# Minibinder mutations against a Leptotrichiaceae DUF4325 protein

Target, a DUF4325 domain-containing protein from Leptotrichiaceae (possibly one domain of it): MEINVKELIKTEFAIKAEKGEILHKELEKGIKKNEEIVLDFSGIEASTTRFFNVSIGKLYGEFSEETIDNIKINNANEVVANQIEVSKNGSKIFYSSK

Starting minibinder, 94 residues: GRYEATATFKDKPDYYDFDITYKDANGKTHTITLSVPKTSPDVDITIVGNYLYIIVGVDTENSDGKEVEAVVVVKTDIKTKETTVKAVVYDLNN

Here is the predicted structure of the unmutated complex.
């Protein structure tokens, strides 16, 4: 399963939580079907941790870290890549099974 | 629809202020005035390389009362303090 994020959310800005929910539903669907997932961030200009907390971060409450960390990220610019990393690290702490 | 916009940016003690101007598909000029608390969940601030980014996305109304999303990205060179502002407006519930 390959997801072009800009095509999915219909904007170059991965900012709003409601757009993050759209991506989250597609990721959840792909993981439940045991599909290998590739996210293509071509054309995404900027993003927020809020977007990624909703889209990717919530997955750490539903699936194993190994499953989520196997999602491949392509063509993320420096801002987008930074926000993905911040969100994943924070979400791993938040959802940890202490 | 998606519209390129221009914006001014003012960094106040507790708020980020923006005046946004764009033309719709019919060529009509619209204005949007935003005052966004720095603590708002609609604001994200990050440093990447030599640049400080302020990223804002809000649902609001244009000068005609039509619902729009305004996105503003403020990019500041940390050393020179040169600042650029990018703004885009999207129609909501067309």
């Amino acid at each position: 399963m390959e997801i072009n994020v800009k095509e999915l959310i219909k904007t170059e800005f991965a900012i709003k939580a409601e757009k993050g929910e759209i991506l989250h539903k597609e990721l959840e669907k792909g993981i439940k079907k045991n599909e290998e997932i590739v996210l293509d961030f071509s054309g995404i200009e900027a993003s927020t941790t809020r977007f990624f907390n909703v889209s990717i971060g919530k997955l750490y409450g539903e699936f194993s870290e190994e499953t989520i960390d196997n999602i491949k990220i392509n063509n993320a610019n420096e801002v987008v890549a930074n926000q993905i990393e911040v969100s994943k690290n924070g979400s791993k702490i938040f959802y940890s099974s202490k | 629809g998606r519209y390129e916009a221009t914006a001014t940016f003012k960094d106040k003690p507790d708020y980020y202020d923006f005046d946004i101007t764009y033309k719709d598909a019919n060529g009509k000029t619209h204005t949007i005035t935003l005052s966004v608390p720095k603590t708002s969940p609609d604001v994200d601030i990050t440093i990447v390389g030599n640049y400080l980014y302020i990223i804002v996305g809000v649902d609001t109304e244009n000068s005609d009362g039509k619902e729009v999303e305004a996105v503003v990205v403020v990019k500041t060179d940390i050393k020179t303090k040169e600042t650029t502002v990018k703004a885009v407006v999207y129609d909501l519930n067309n």

The site on the target combined loop residues (T11 to F13, I15, K16 and E45 to T48) with helical ones (T49, R50, E78, V79, N82 and Q83). The binder met it mainly with β-strands, plus one loop near the target's R50.

All structures and binding outcomes here were computed rather than measured. Each mutant was made from, and compared with, the baseline, meaning the best design up to that point.

## P41E and Y90K

Carrying P41E and Y90K, the binder was predicted to bind far more strongly than the starting design. In the binder's loop, P41 had offered the target's R50 a backbone hydrogen bond, whereas E41 lay against it and formed a salt bridge. On strand 8, Y90 had hydrogen-bonded to the target's T11 and E12. K90 gave up those bonds, kept contact with the target's F13 and paired its charge with E12.

The binder's R2 also gained a salt bridge to the target's E45, while the binder's K86 lost one. Better charge matching probably helped, though neither mutation could be credited separately. This mutant became the baseline.

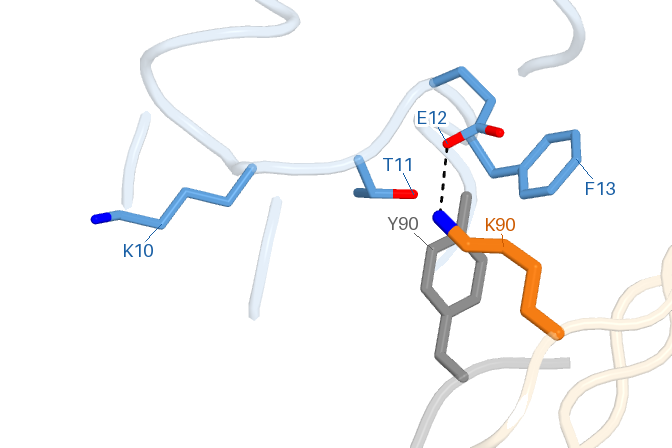
Y90K beside the target's K10, T11, E12 and F13, with the old side chain gray, the new one orange and target residues blue. Dashes in these pictures mark polar contacts in a single prediction; the text goes by what most predictions agree on, which may be fewer bonds.

## R2Q and V71I

With R2Q and V71I, predicted binding worsened sharply. On strand 1, R2 had formed salt bridges with the target's E12 and E45, but neutral glutamine only grazed E12 and F13. The binder's K90 lost its bridge to E12 as well. On strand 7, I71 rested against the target's F13 and I15 as valine had. The lost charge pairs were a plausible cause, although a cost from isoleucine could not be excluded.

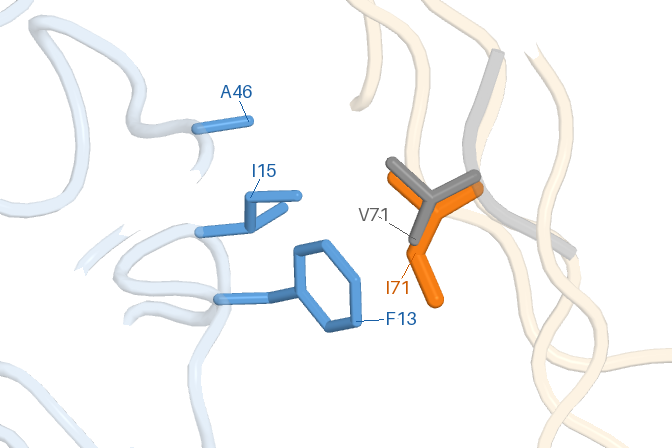
V71I with the target's F13, I15 and A46.

## Y53F

According to the structural model, Y53F decreased binding to the target. Both rings lay against the target's V79 from strand 6, so the contacts did not explain the loss. The tyrosine hydroxyl may have mattered to the binder's own structure or its solvation.

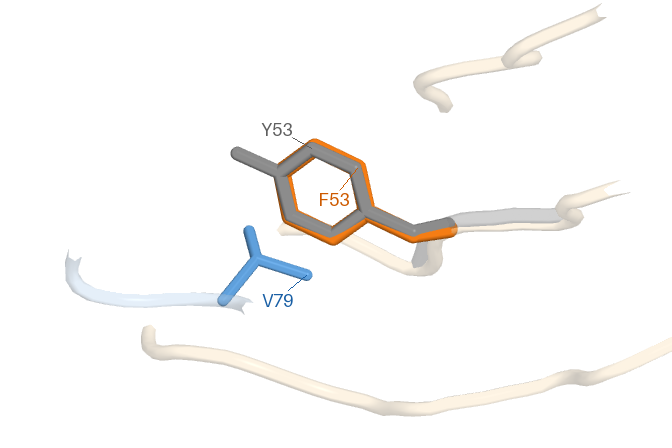
Y53F next to the target's V79.

## D44T

The binder bearing D44T was expected to engage the target far less tightly than the baseline did. On strand 5, D44 had nestled against the target's T48 and T49, hydrogen-bonding to Q83 and to both the backbone and side chain of T49. The mutant could not be placed reliably on the target. Threonine, branched and uncharged, probably could not reproduce the aspartate's bonding geometry.

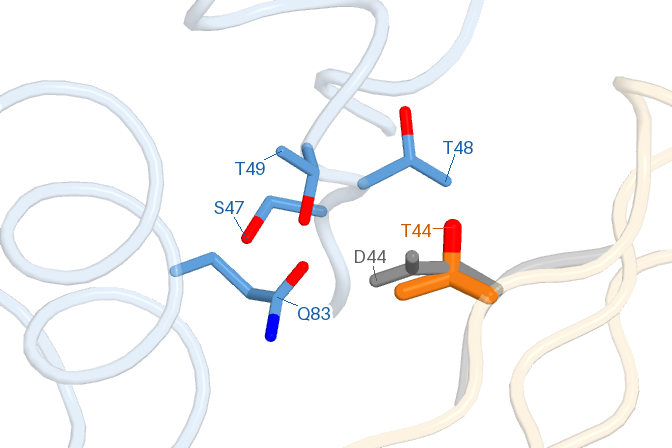
D44T among the target's S47, T48, T49 and Q83.

## E69D

Relative to the baseline, E69D made the modelled interaction weaker. On strand 7, E69 had only brushed the target's F13 and K16, while the shorter aspartate formed a salt bridge with K16. That gain did not account for the outcome, although aspartate's poorer fit to β-strands might have.

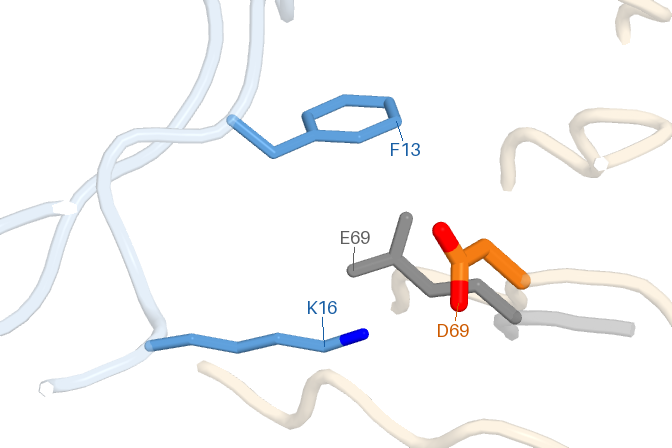
E69D near the target's F13 and K16.

## G57M

Carrying G57M, the binder was predicted to be much weaker than the baseline. G57, on strand 6, had scarcely reached the target's I15. Methionine pressed against the target's F13, I15 and K16, and the binder's E69 gained a bridge to K16, but its V71 lost contact with I15. The added bulk may have crowded a place where the target's loop needed to approach closely.

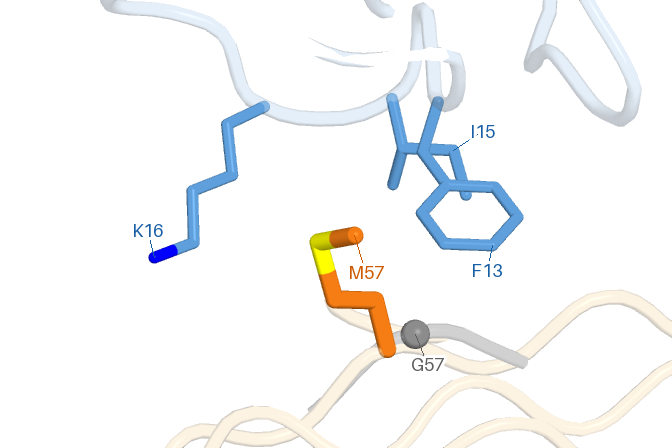
G57M with the target's F13, I15 and K16.

## T46S and I55F

Predicted binding fell steeply with T46S and I55F. On strand 5, the binder's T46 had hydrogen-bonded to the target's N82, a bond that serine lost despite keeping a hydroxyl. On strand 6, I55 had lightly touched the target's A46, S47, T48, V79 and Q83, whereas phenylalanine settled against V79. The binder's D44 also lost its bond to Q83. Either mutation could have disturbed these neighboring polar contacts.

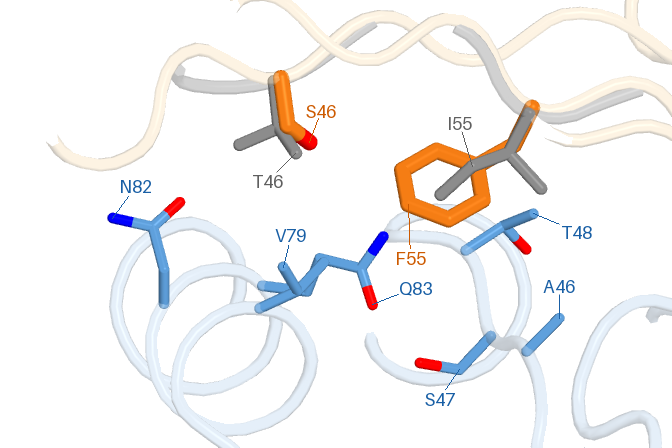
I55F and T46S with the target's A46, S47, T48, V79, N82 and Q83.

## I55A

In the structural model, I55A greatly decreased binding. Although I55 had made only glancing contacts with the target, the alanine mutant had no dependable bound arrangement. Isoleucine may have filled space between the proteins or steadied the binder's sheet, neither of which a methyl group would do well.

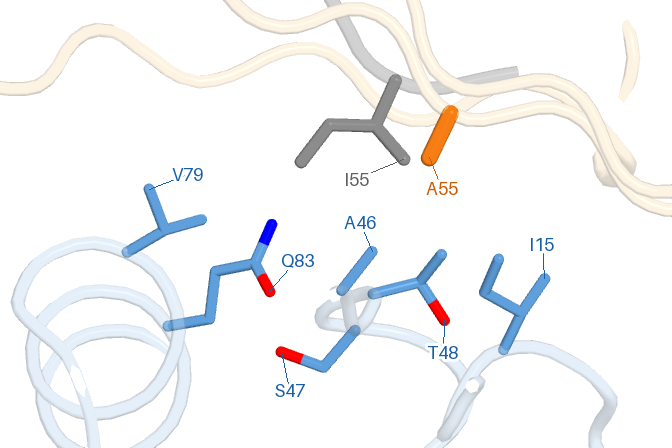
I55A with the target's I15, A46, S47, T48, V79 and Q83.

## E41D and D44E

The binder bearing E41D and D44E was predicted to hold the target far less tightly than the baseline did. The shorter D41 still touched the target's R50 but lost the salt bridge. The longer E44 kept a hydrogen bond to the target's T49 but lost those to its backbone and to Q83. The binder's K90 also lost close contact with the target's E12 and F13, and new salt bridges from the binder's E69 and K86 did not compensate. Both charges were conserved, which suggested that reach mattered at one or both positions.

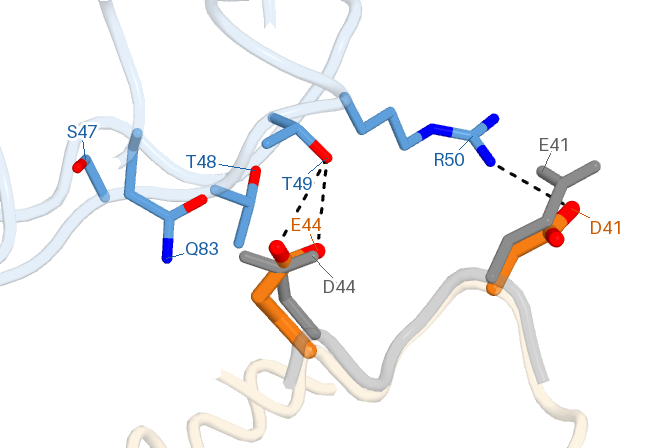
D44E and E41D with the target's S47, T48, T49, R50 and Q83.

## D59K

Compared with the baseline, D59K made the computed interaction much weaker. D59, on strand 6, had formed a salt bridge with the target's K16, which lysine hardly touched. Replacing an attractive pair with like charges was the likely cause.

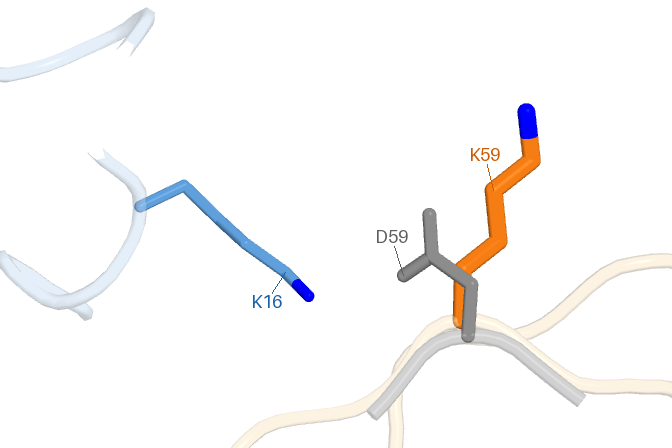
D59K beside the target's K16.

## E41V and I55F

Carrying E41V and I55F, the binder was predicted to be far weaker than the baseline. The model gave no trustworthy placement from which to read new contacts. Valine could not have kept E41's salt bridge to the target's R50, and phenylalanine added bulk where I55 had fitted lightly, but their effects could not be separated.

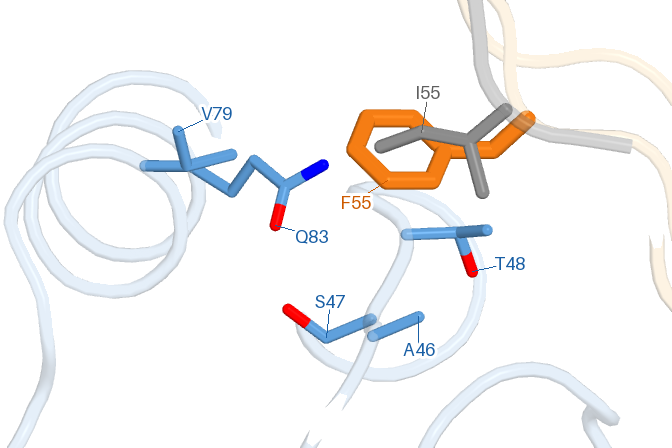
I55F with the target's A46, S47, T48, V79 and Q83.

## E41Q and V71F

For E41Q with V71F, predicted binding worsened. Q41 stayed against the target's R50 but had no charge for a salt bridge, while F71 met the target's F13 and I15 as valine had. The binder's E69 and K86 gained bridges to the target's K16 and E45, respectively. The result was consistent with a need for glutamate at 41, though the larger ring could also have contributed.

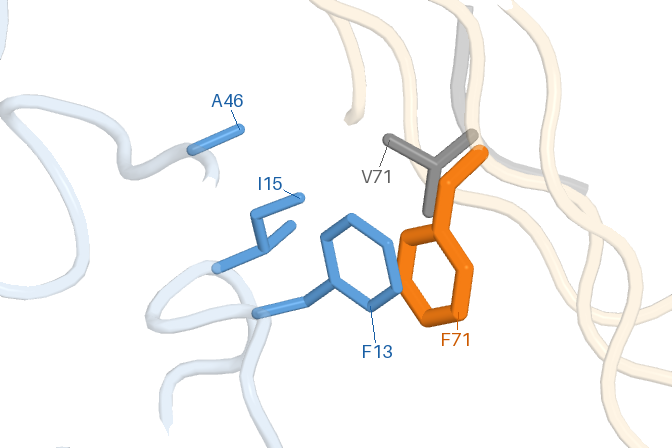
V71F with the target's F13, I15 and A46.

## V48A and E69D

According to the model, V48A with E69D decreased binding sharply. On strand 5, the binder's V48 had sat against the target's E78, V79 and N82. Alanine lost the N82 contact, although the binder's G49 gained a backbone hydrogen bond to E78. D69 again bridged to the target's K16. E69D alone had cost less, so the smaller side chain at 48 probably added to the loss.

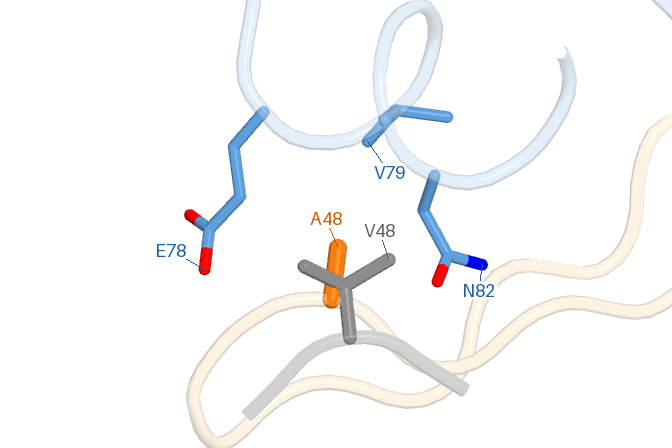
V48A with the target's E78, V79 and N82.

## A70V

The binder bearing A70V was predicted to engage the target more tightly than the baseline did. Neither alanine nor valine at this strand 7 position touched the target consistently, so contacts offered no explanation. Valine suits β-strands and may have firmed up the one carrying the binder's V71. This mutant became the baseline, retaining P41E and Y90K.

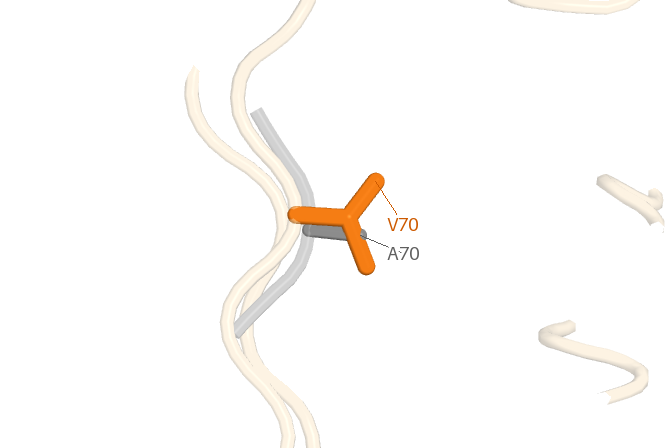
A70V, with no target residue close enough to be drawn.

## T46D

Relative to the updated baseline, T46D made the predicted interaction far weaker. The binder's residue 46 traded its hydrogen bond to the target's N82 for bonds to T49 and Q83, and the binder's E41 lost its salt bridge to the target's R50. A second carboxylate beside the binder's D44, sharing its partners, may have shifted the fit.

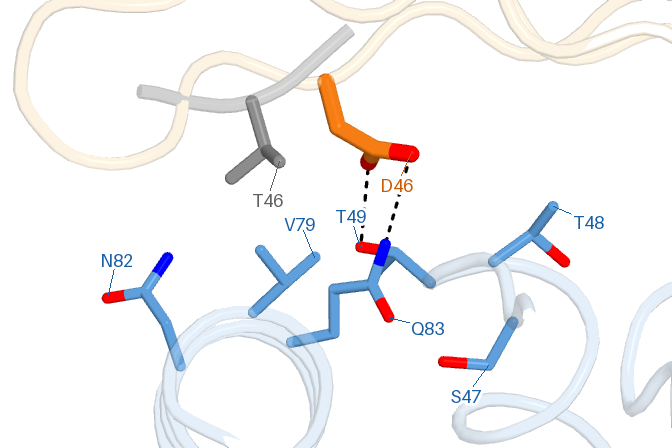
T46D with the target's S47, T48, T49, V79, N82 and Q83.

## V48Y

Carrying V48Y, the binder was expected to be much weaker than the baseline. Tyrosine kept valine's contacts with the target's E78, V79 and N82 and added a hydrogen bond to E78. The binder's I47 backbone and K90 gained hydrogen bonds too, but its D44 lost the bond to the target's Q83 and its snug fit against T49. The large ring may have bought local contacts at the expense of those around D44.

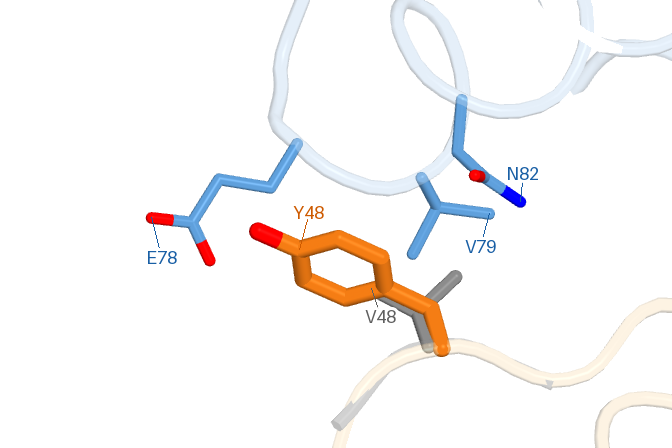
V48Y with the target's E78, V79 and N82.

## D44P

D44P caused a large drop in predicted binding. Proline still touched the target's T48 but made none of the aspartate's hydrogen bonds. The binder's E41 came away from the target's R50, and the binder's T46 switched from the target's N82 to Q83. Losing the carboxylate probably unseated this stretch, and proline may also have distorted the strand.

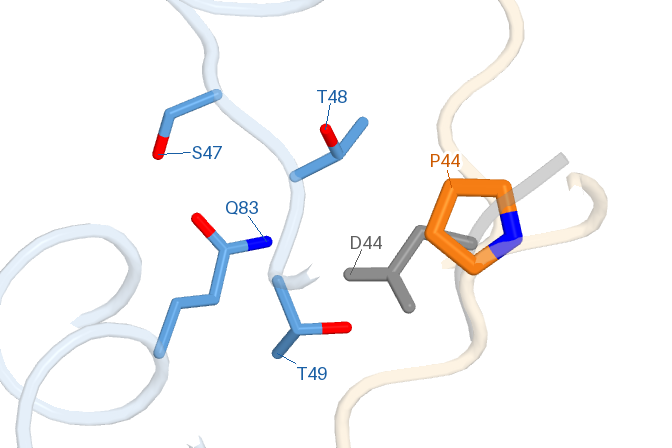
D44P among the target's S47, T48, T49 and Q83.

## R2K

In the structural model, R2K greatly decreased binding. Lysine kept the salt bridges to the target's E12 and E45 and lay against E12, so the contacts did not explain the result. Arginine's broad guanidinium group may have spanned the two acids in a way that positive charge alone could not.

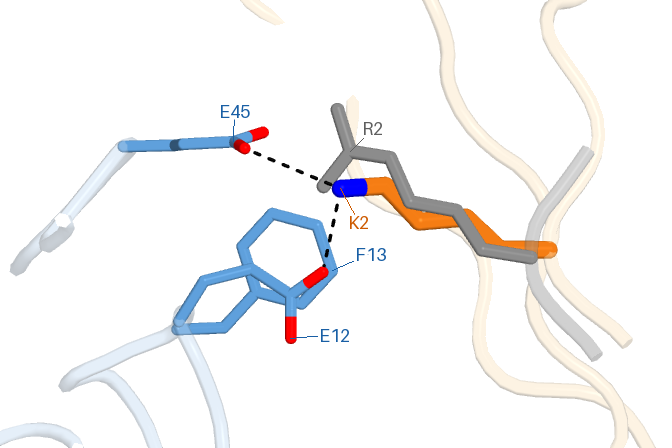
R2K with the target's E12, F13 and E45.

## The design carrying P41E, A70V and Y90K

The best design overall carried P41E, A70V and Y90K. It was predicted to bind far more strongly than the start, with a confidently modelled interface.

Final sequence: GRYEATATFKDKPDYYDFDITYKDANGKTHTITLSVPKTSEDVDITIVGNYLYIIVGVDTENSDGKEVEVVVVVKTDIKTKETTVKAVVKDLNN

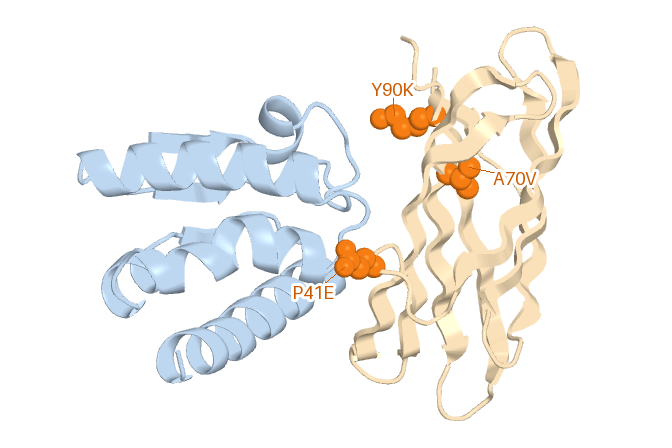
The whole final complex, with the target pale blue, the binder pale orange and side chains that differ from the start as orange spheres.

## What the target wants from a binder

The predictions favored a short carboxylate at binder position 44, bonded to the target's T49 and Q83, with threonine at 46 reaching the target's N82. They also favored matched charges around the site. The binder's E41 and D42 met the target's R50, and D59 met the target's K16. On the acidic side, the binder's R2 met the target's E12 and E45, and K90 met E12. E41 and K90 were supported only as a pair, and D42 was never varied.

Side chains suited to nonpolar contact completed the modelled interface. The binder's V48 and Y53 lay against the target's V79, while its V71 and the unvaried V88 covered the target's F13. Positions with little or no direct contact mattered too, with isoleucine favored at 55, glycine at 57, glutamate at 69 and valine at 70.

The predictions argued against reversing the charge at binder position 59, adding an acid at 46, adding bulk at 48 or 57, and shrinking 55. Even conservative swaps such as R2K, Y53F and E69D lowered predicted binding, and extra contacts were no guarantee of improvement.